Designing a minibinder against the Spo0A C-terminal domain

The target is a bacterial sporulation initiation factor Spo0A C-terminal domain-containing protein.

Target sequence: MQMDYLECMTAGKRESRLCGGMRGNDMTENGNASSMERYVSEFMLELGVPAHLRGYYYLREAIVLTALDMELVGSVTKLLYPNIAKNNHTNIQRVERAIRNAIEVSWERGNPAVFEDLFGYSAASGAVRPTNSEYIARIADRIRMEG

Starting binder: MSAEEEARELLIAASRNISEARSAEEKQERIEFAADVLIRAARNSRQLSEREAEDLIMALLQEMARDAVEDEAPKEARLVRELIRAYAERVRRQ

The two are predicted to dock like this:
């Protein structure tokens, strides 16, 4: 119920640039994770995460997994990263570092207004870059709430 | 937890700590601290001989450097190479 409701955000606030892809097909045919990935990708694009980085895909997966189970971000090294590393045939060290690099680029290049809207702060306001877990949890929480 | 898993967790903490430095002086201090922690971990390994633990940590550092290049993370690659140098110096000490 929760994930289907979240993916029915075709009535997303005022601007619904992605509504066309969320009709009945998104509710049942390809599963919630596929629709959620497209939605998370839109957030990541607005935050300036370059899609060519390996960390982009690890970060997207981290956000999706955390949106489905917020407990994972409570222990990223013990819970979240091992799942991503296993799924991608790599190690937790590479996952952590690639995600940190992606977030660093996002922080340096991303639109401050989007950061202010999502986090309440930005590099332009003099704030410190969020940690991996903070960045992941904030986006995942937004997705769960805006469903 | 295996010796490799323990070493990888230490390396995550070390690289993250170094990446947060705000000046060249602070970065160098954090690199030296990380190298000290790593060599101490090698000497205190419960599962491997000191030499085996030293070699494991060096192999993981070299893997990290290669992966950072492949991942298009040049700041991280430079960080890891500097840590390798500091760690290797400690391995060579008495």
């Amino acid at each position: 119920m929760q994930m289907d409701y979240l993916e029915c955000m075709t009535a997303g606030k005022r601007e619904s640039r992605l509504c066309g892809g969320m009709r009945g097909n998104d509710m049942t045919e390809n599963g919630n994770a596929s629709s959620m990935e497209r939605y998370v990708s839109e957030f990541m694009l607005e935050l300036g995460v370059p899609a060519h980085l390996r960390g982009y895909y690890y970060l997207r997966e981290a956000i999706v997994l955390t949106a489905l189970d917020m407990e994972l971000v409570g222990s990223v090294t013990k819970l979240l990263y091992p799942n991503i590393a296993k799924n991608n045939h790599t190690n937790i060290q590479r996952v952590e570092r690639a995600i940190r690099n992606a977030i660093e680029v996002s922080w340096e290049r991303g639109n401050p207004a989007v950061f202010e809207d999502l986090f309440g702060y930005s590099a332009a306001s003099g704030a410190v870059r969020p940690t991996n877990s903070e960045y992941i949890a904030r986006i995942a929480d937004r997705i769960r709430m805006e469903g | 937890m295996s010796a490799e898993e323990e070493a990888r967790e230490l390396l995550i903490a070390a690289s993250r700590n170094i990446s947060e430095a705000r000046s060249a002086e602070e970065k160098q201090e954090r690199i030296e601290f990380a190298a000290d922690v790593l060599i101490r971990a090698a000497r205190n390994s419960r599962q491997l001989s000191e030499r085996e633990a030293e070699d494991l940590i060096m192999a993981l550092l070299q893997e990290m450097a290669r992966d950072a290049v492949e991942d298009e993370a040049p700041k991280e690659a430079r960080l890891v190479r500097e840590l390798i140098r500091a760690y290797a110096e400690r391995v060579r000490r008495q």

Every structure and binding outcome we discuss is computed rather than measured.

Trial 1. We begin with D71->A in the binder's third helix, and predicted affinity decreases sharply. The aspartate forms salt bridges with target R54 and R94. With alanine, the binder has no reliable placement, which suggests that this charge pairing anchors it. The starting design remains the current lead.

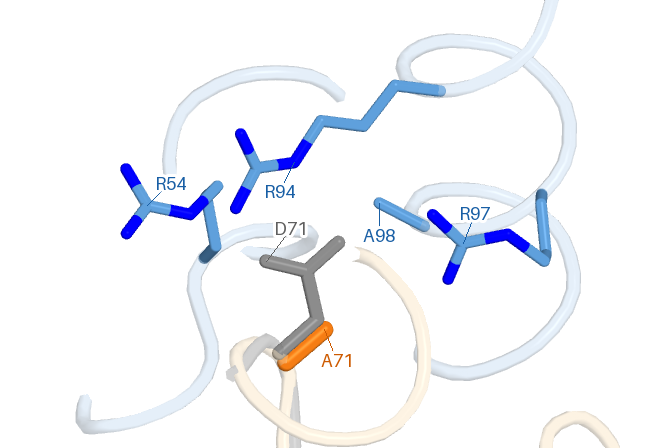
D71->A overlaid on the earlier pose, with the old side chain gray, the new one orange, and target R54, R94, R97 and A98 blue. Dashes in these pictures mark polar contacts in a single prediction; a bond that most other predictions lack is treated as absent in the text.

Trial 2. Next come E9->F in the first helix and A73->M in a loop, which together are expected to help. F9 trades a salt bridge to target K78 for packing against K78 and I92, while still touching T77. M73 reaches beyond target N101 to R97 and A98. The binder shifts, gaining hydrogen bonds from its E63 and D67 to target N91 and losing a few other contacts. Added nonpolar packing may explain the gain, though we cannot credit either swap alone. This becomes the current lead.

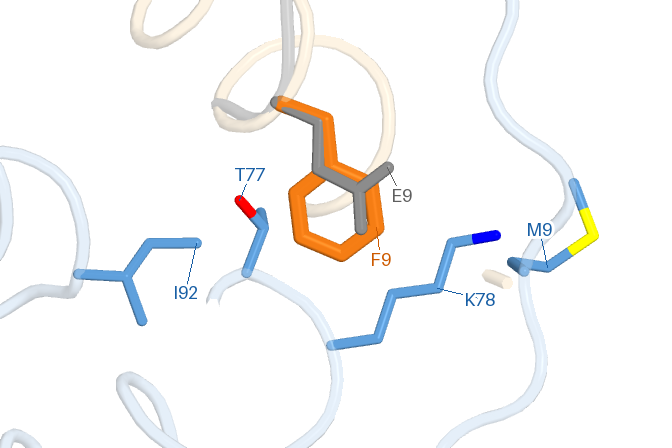
E9->F beside target T77, K78 and I92, with the old binder overlaid on the new pose.

Trial 3. With F33->H in the second helix, predicted affinity is essentially unchanged. Neither ring makes lasting contact with the target, and we keep F33.

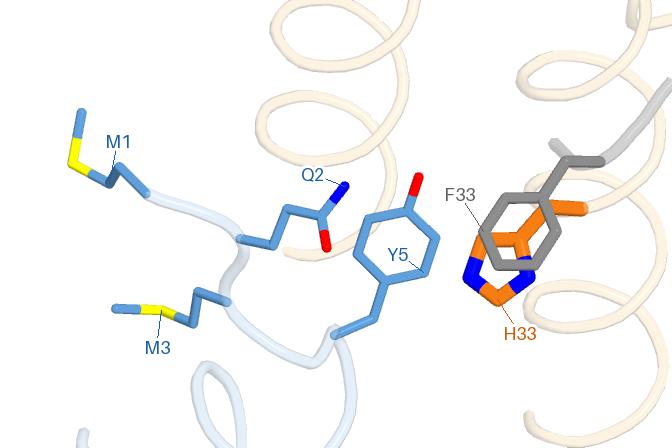
F33->H with target M1, Q2, M3 and Y5.

Trial 4. Two third-helix swaps, E63->V and D71->L, are expected to hurt badly. They remove the groups that hydrogen-bond to target N91 and pair with target R54, R94 and R97, and no dependable complex emerges. Leucine probably cannot stand in for an acid among arginines, although both swaps may contribute.

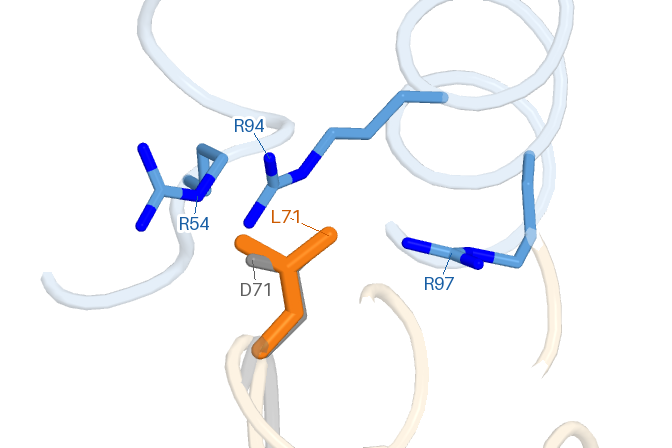
D71->L overlaid on the earlier pose, beside target R54, R94 and R97.

Trial 5. Now take E63->T alone: predicted affinity decreases. Threonine loses the hydrogen bond to target N91, and the binder shifts, bringing its first helix against target L6 and M9. Either the lost bond or the movement could be responsible.

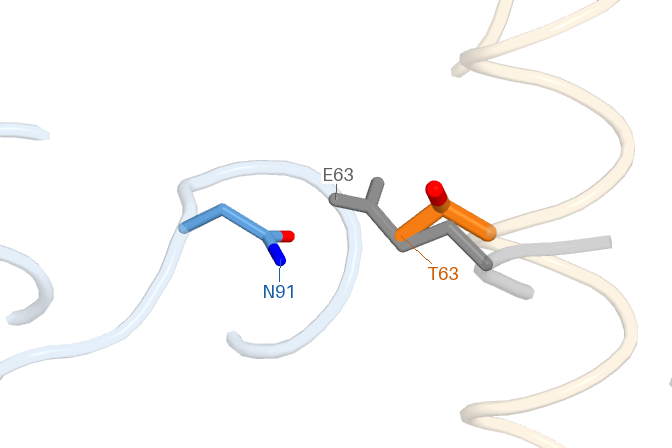
E63->T with target N91.

Trial 6. Combining L10->M in the first helix with D71->E decreases predicted affinity steeply. Binder L10 has no stable target contact, whereas D71 pairs with the target's arginines. Glutamate keeps the charge, yet the binding arrangement becomes uncertain. Side-chain length may therefore matter here, though we cannot exclude an effect of the methionine.

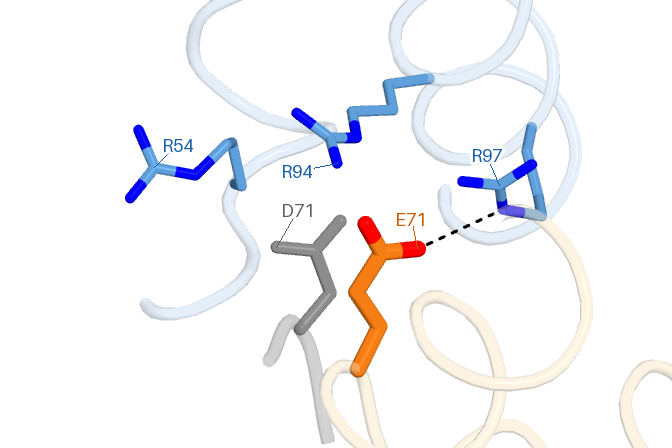
D71->E with target R54, R94 and R97.

Trial 7. The third-helix swap M64->D is expected to help. Methionine rests against target Q93, while aspartate forms a salt bridge with target R97, plausibly a better match for this basic surface. Binder L11 picks up packing on Q93. Binder D71 lets go of R97 and binder E63 loses its bond to target N91, so neither link appears indispensable. D64 joins the current lead.

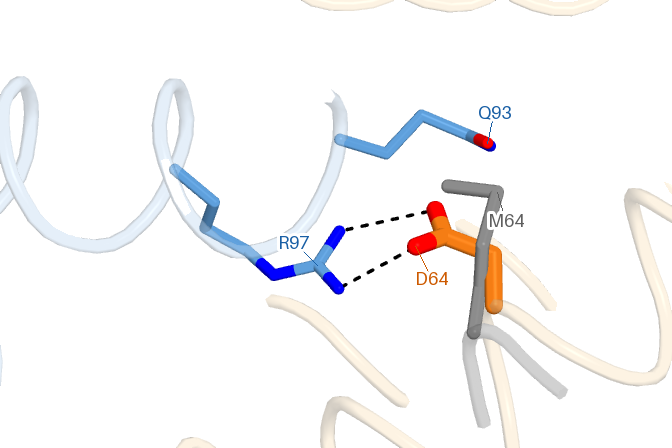
M64->D with target Q93 and R97.

Trial 8. We pair R8->N in the first helix with M73->R in the loop, and predicted affinity decreases greatly. Binder R8 lies against target I92 and Q93 and hydrogen-bonds to the latter, while M73 covers target R97, A98 and N101. The variant cannot be placed with confidence. Asparagine may be too short, and the new arginine may repel R97, but the effects are not separated.

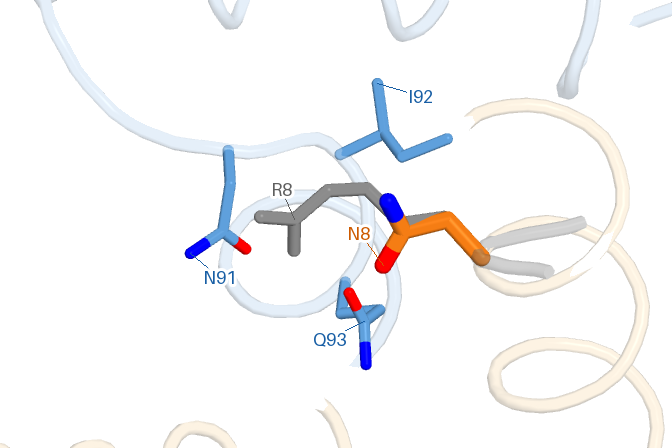
R8->N overlaid on the earlier pose, near target N91, I92 and Q93.

Trial 9. A68->S, in the third helix, is expected to hurt severely. Alanine only grazes target R97, yet serine leaves no convincing bound arrangement. The contacts do not explain this; perhaps serine weakens the helix or puts a hydroxyl in an unsuitable space.

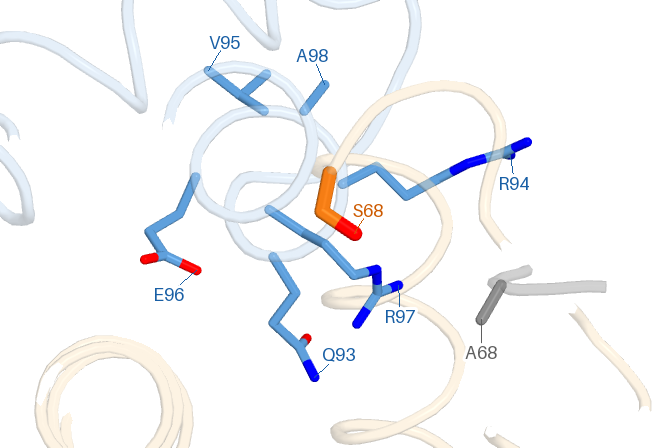
A68->S overlaid on the earlier pose, alongside target Q93 through A98.

Trial 10. For I12->M in the first helix and D67->M in the third, predicted affinity decreases sharply. M12 keeps isoleucine's contacts with target I92, Q93 and E96 and adds T77 and Y81. M67 still touches target R94, but loses the salt bridge to it and the hydrogen bond to target N91. Those polar losses may outweigh the wider packing, or M12 may itself fit poorly.

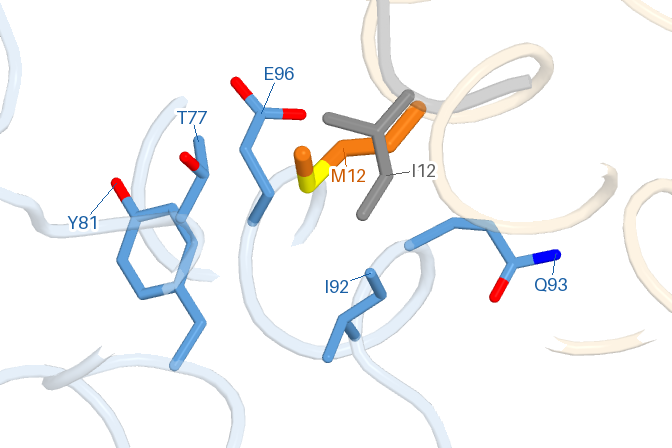
I12->M among target T77, Y81, I92, Q93 and E96, with the old binder overlaid on the new pose.

Trial 11. L60->I in the third helix leaves predicted affinity about level. Both side chains merely brush target Q93, and the small contact changes elsewhere seem to balance. The current lead keeps L60.

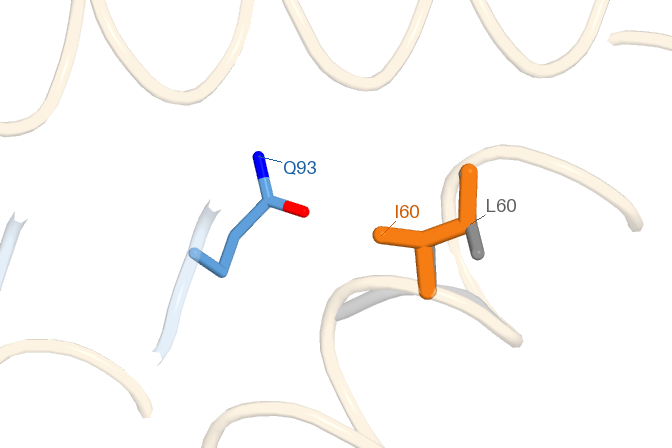
L60->I near target Q93, with the old binder overlaid on the new pose.

Trial 12. Back in the first helix, I12->H is expected to hurt. Histidine gains a hydrogen bond to target E96 but gives up packing on I92. As the binder shifts, its R8 leaves target I92 and Q93, and its R16 approaches the like-charged target R100. A nonpolar side chain seems better suited to this spot.

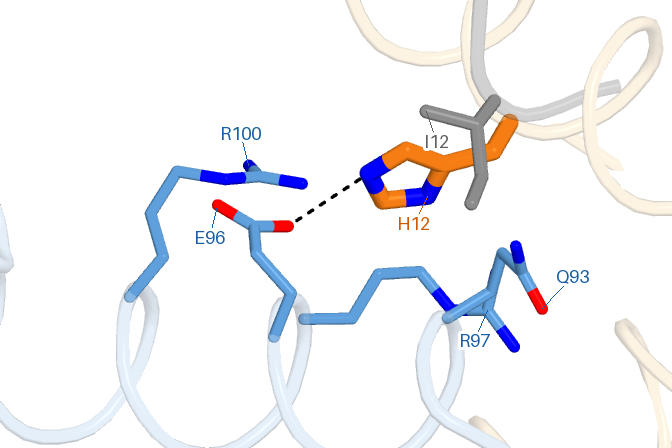
I12->H with target Q93, E96, R97 and R100, the old binder overlaid on the new pose.

Trial 13. With M1->P at the binder's N-terminus and I12->V, predicted affinity increases. Valine, though smaller, retains target I92, Q93 and E96 and also contacts T77 and Y81. Position 1 has no sustained target contact either way, so a compact fit at 12 is a plausible explanation, though it is not tested alone. Both swaps enter the current lead.

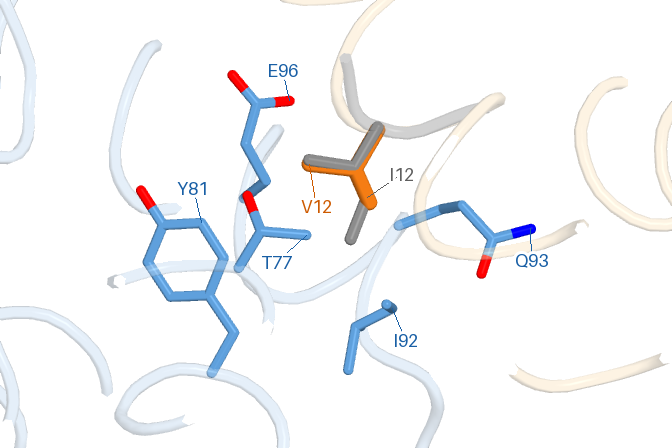
I12->V among target T77, Y81, I92, Q93 and E96, with the old binder overlaid on the new pose.

Trial 14. A41->L in the second helix and E70->D in the third are expected to hurt greatly. Binder A41 makes no regular target contact, while E70 forms a salt bridge with target R94. The variant has no trustworthy placement. The shorter acid might fall short of R94, or leucine might crowd the binder's own fold.

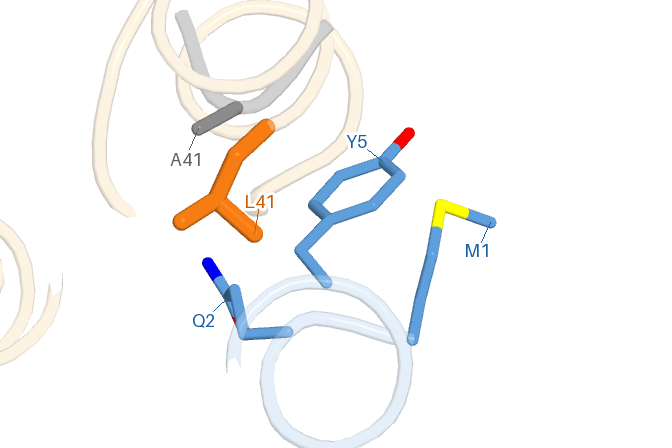
A41->L overlaid on the earlier pose, with target M1, Q2 and Y5.

Trial 15. R40->F in the second helix makes little difference to predicted affinity. The chemistry changes considerably, but neither residue consistently engages the target. We stay with R40.

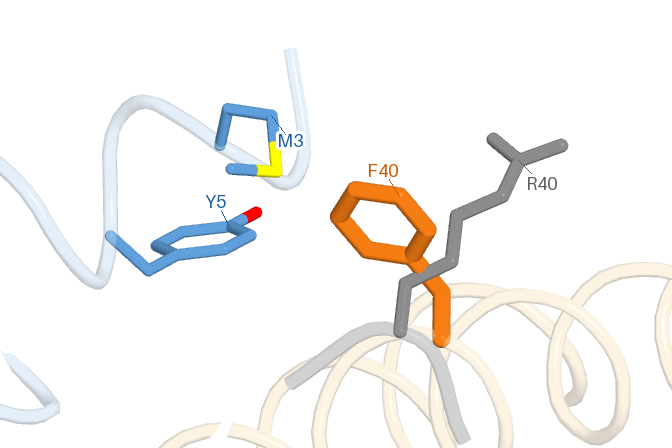
R40->F with target M3 and Y5.

Trial 16. After R16->Q in the first helix and R22->P in a loop, predicted affinity holds roughly steady. The binder shifts, Q16 settles against target E96, which arginine only skims, and position 22 loses a faint touch on target V128. These contacts appear peripheral, and neither swap is kept.

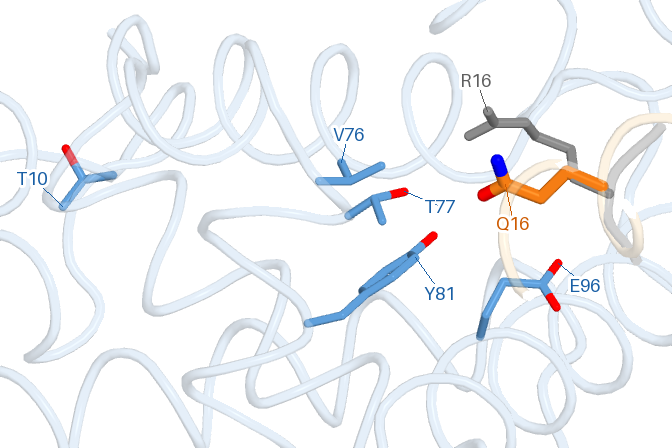
R16->Q with target T77, Y81 and E96.

Trial 17. E20->H in the first helix, together with D64->W, is expected to hurt substantially. Binder position 20 stays at the fringe, near target T131. Tryptophan gives up the salt bridge to target R97 and only grazes that residue and Q93, while binder V12 loses target Y81. Replacing the acid with a bulky ring is the likelier cause, though the swaps are tested together.

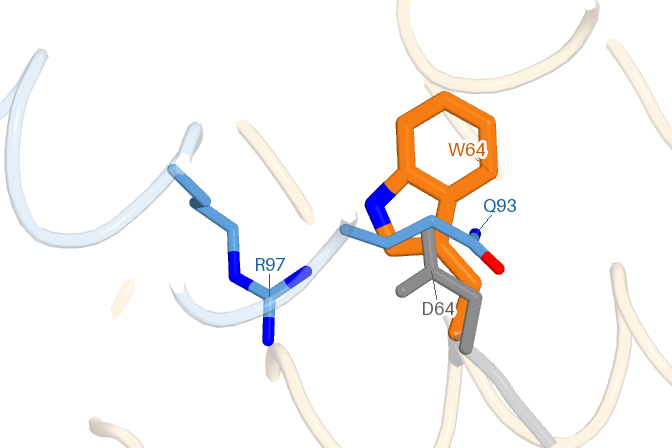
D64->W with target Q93 and R97.

Trial 18. With A68->E and E70->S in the third helix, predicted affinity decreases steeply. Serine cannot keep the salt bridge to target R94, and glutamate adds bulk near target R97, where even serine is poorly tolerated. Either could explain why no well-defined complex appears.

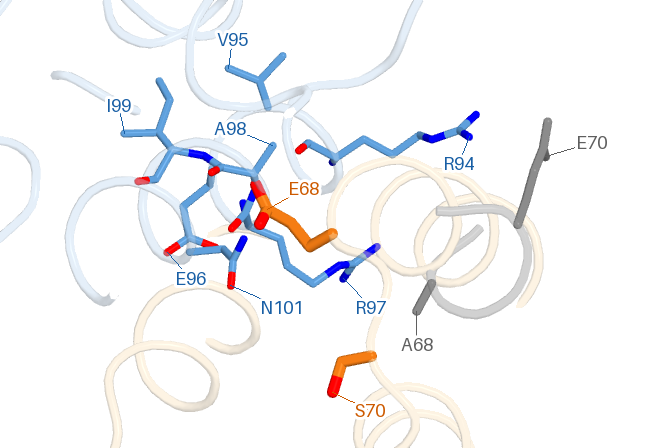
E70->S and A68->E overlaid on the earlier pose, with target R94, R97, A98 and N101.

The best design is therefore the one from trial 13, carrying M1->P, E9->F, I12->V, M64->D and A73->M. Its predicted affinity is far higher than the starting binder's, and its interface is modelled with confidence.

Final binder: PSAEEEARFLLVAASRNISEARSAEEKQERIEFAADVLIRAARNSRQLSEREAEDLIMALLQEDARDAVEDEMPKEARLVRELIRAYAERVRRQ

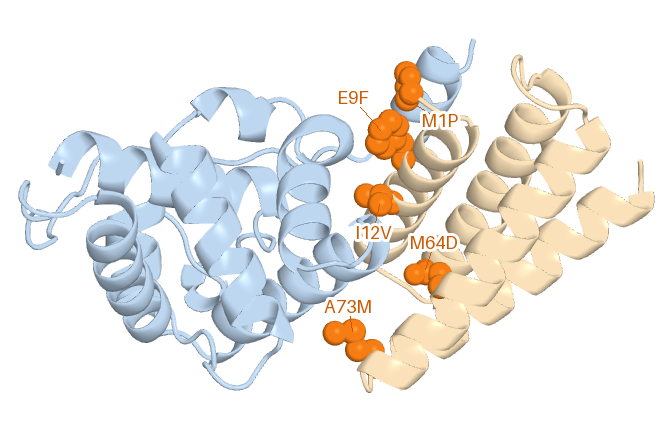
The whole final complex, with the target pale blue, the binder pale orange, and side chains that differ from the start as orange spheres.

So what does this target want? The predictions favor acids facing its arginines: binder D64 with target R97, D67 and E70 with R94, D71 with R54 and R94, and E76 with R100. Beside them, they favor a flexible nonpolar M73 against target R97 and N101.

Along the first helix, they favor an aromatic F9 against target T77, K78 and I92, and a compact V12 among target T77, Y81, I92, Q93 and E96. Binder R8 adds packing and a hydrogen bond at target Q93, and binder S15 hydrogen-bonds to target E96 and R100.

The predictions argue against alanine at binder position 71, histidine at 12, threonine at 63, and replacing A68. Paired swaps also caution against removing the acids at 64, 67 and 70, changing acid length at 70 or 71, shortening R8, or putting a positive charge at 73. The swaps tried at 16, 22, 33, 40 and 60 offer little predicted gain.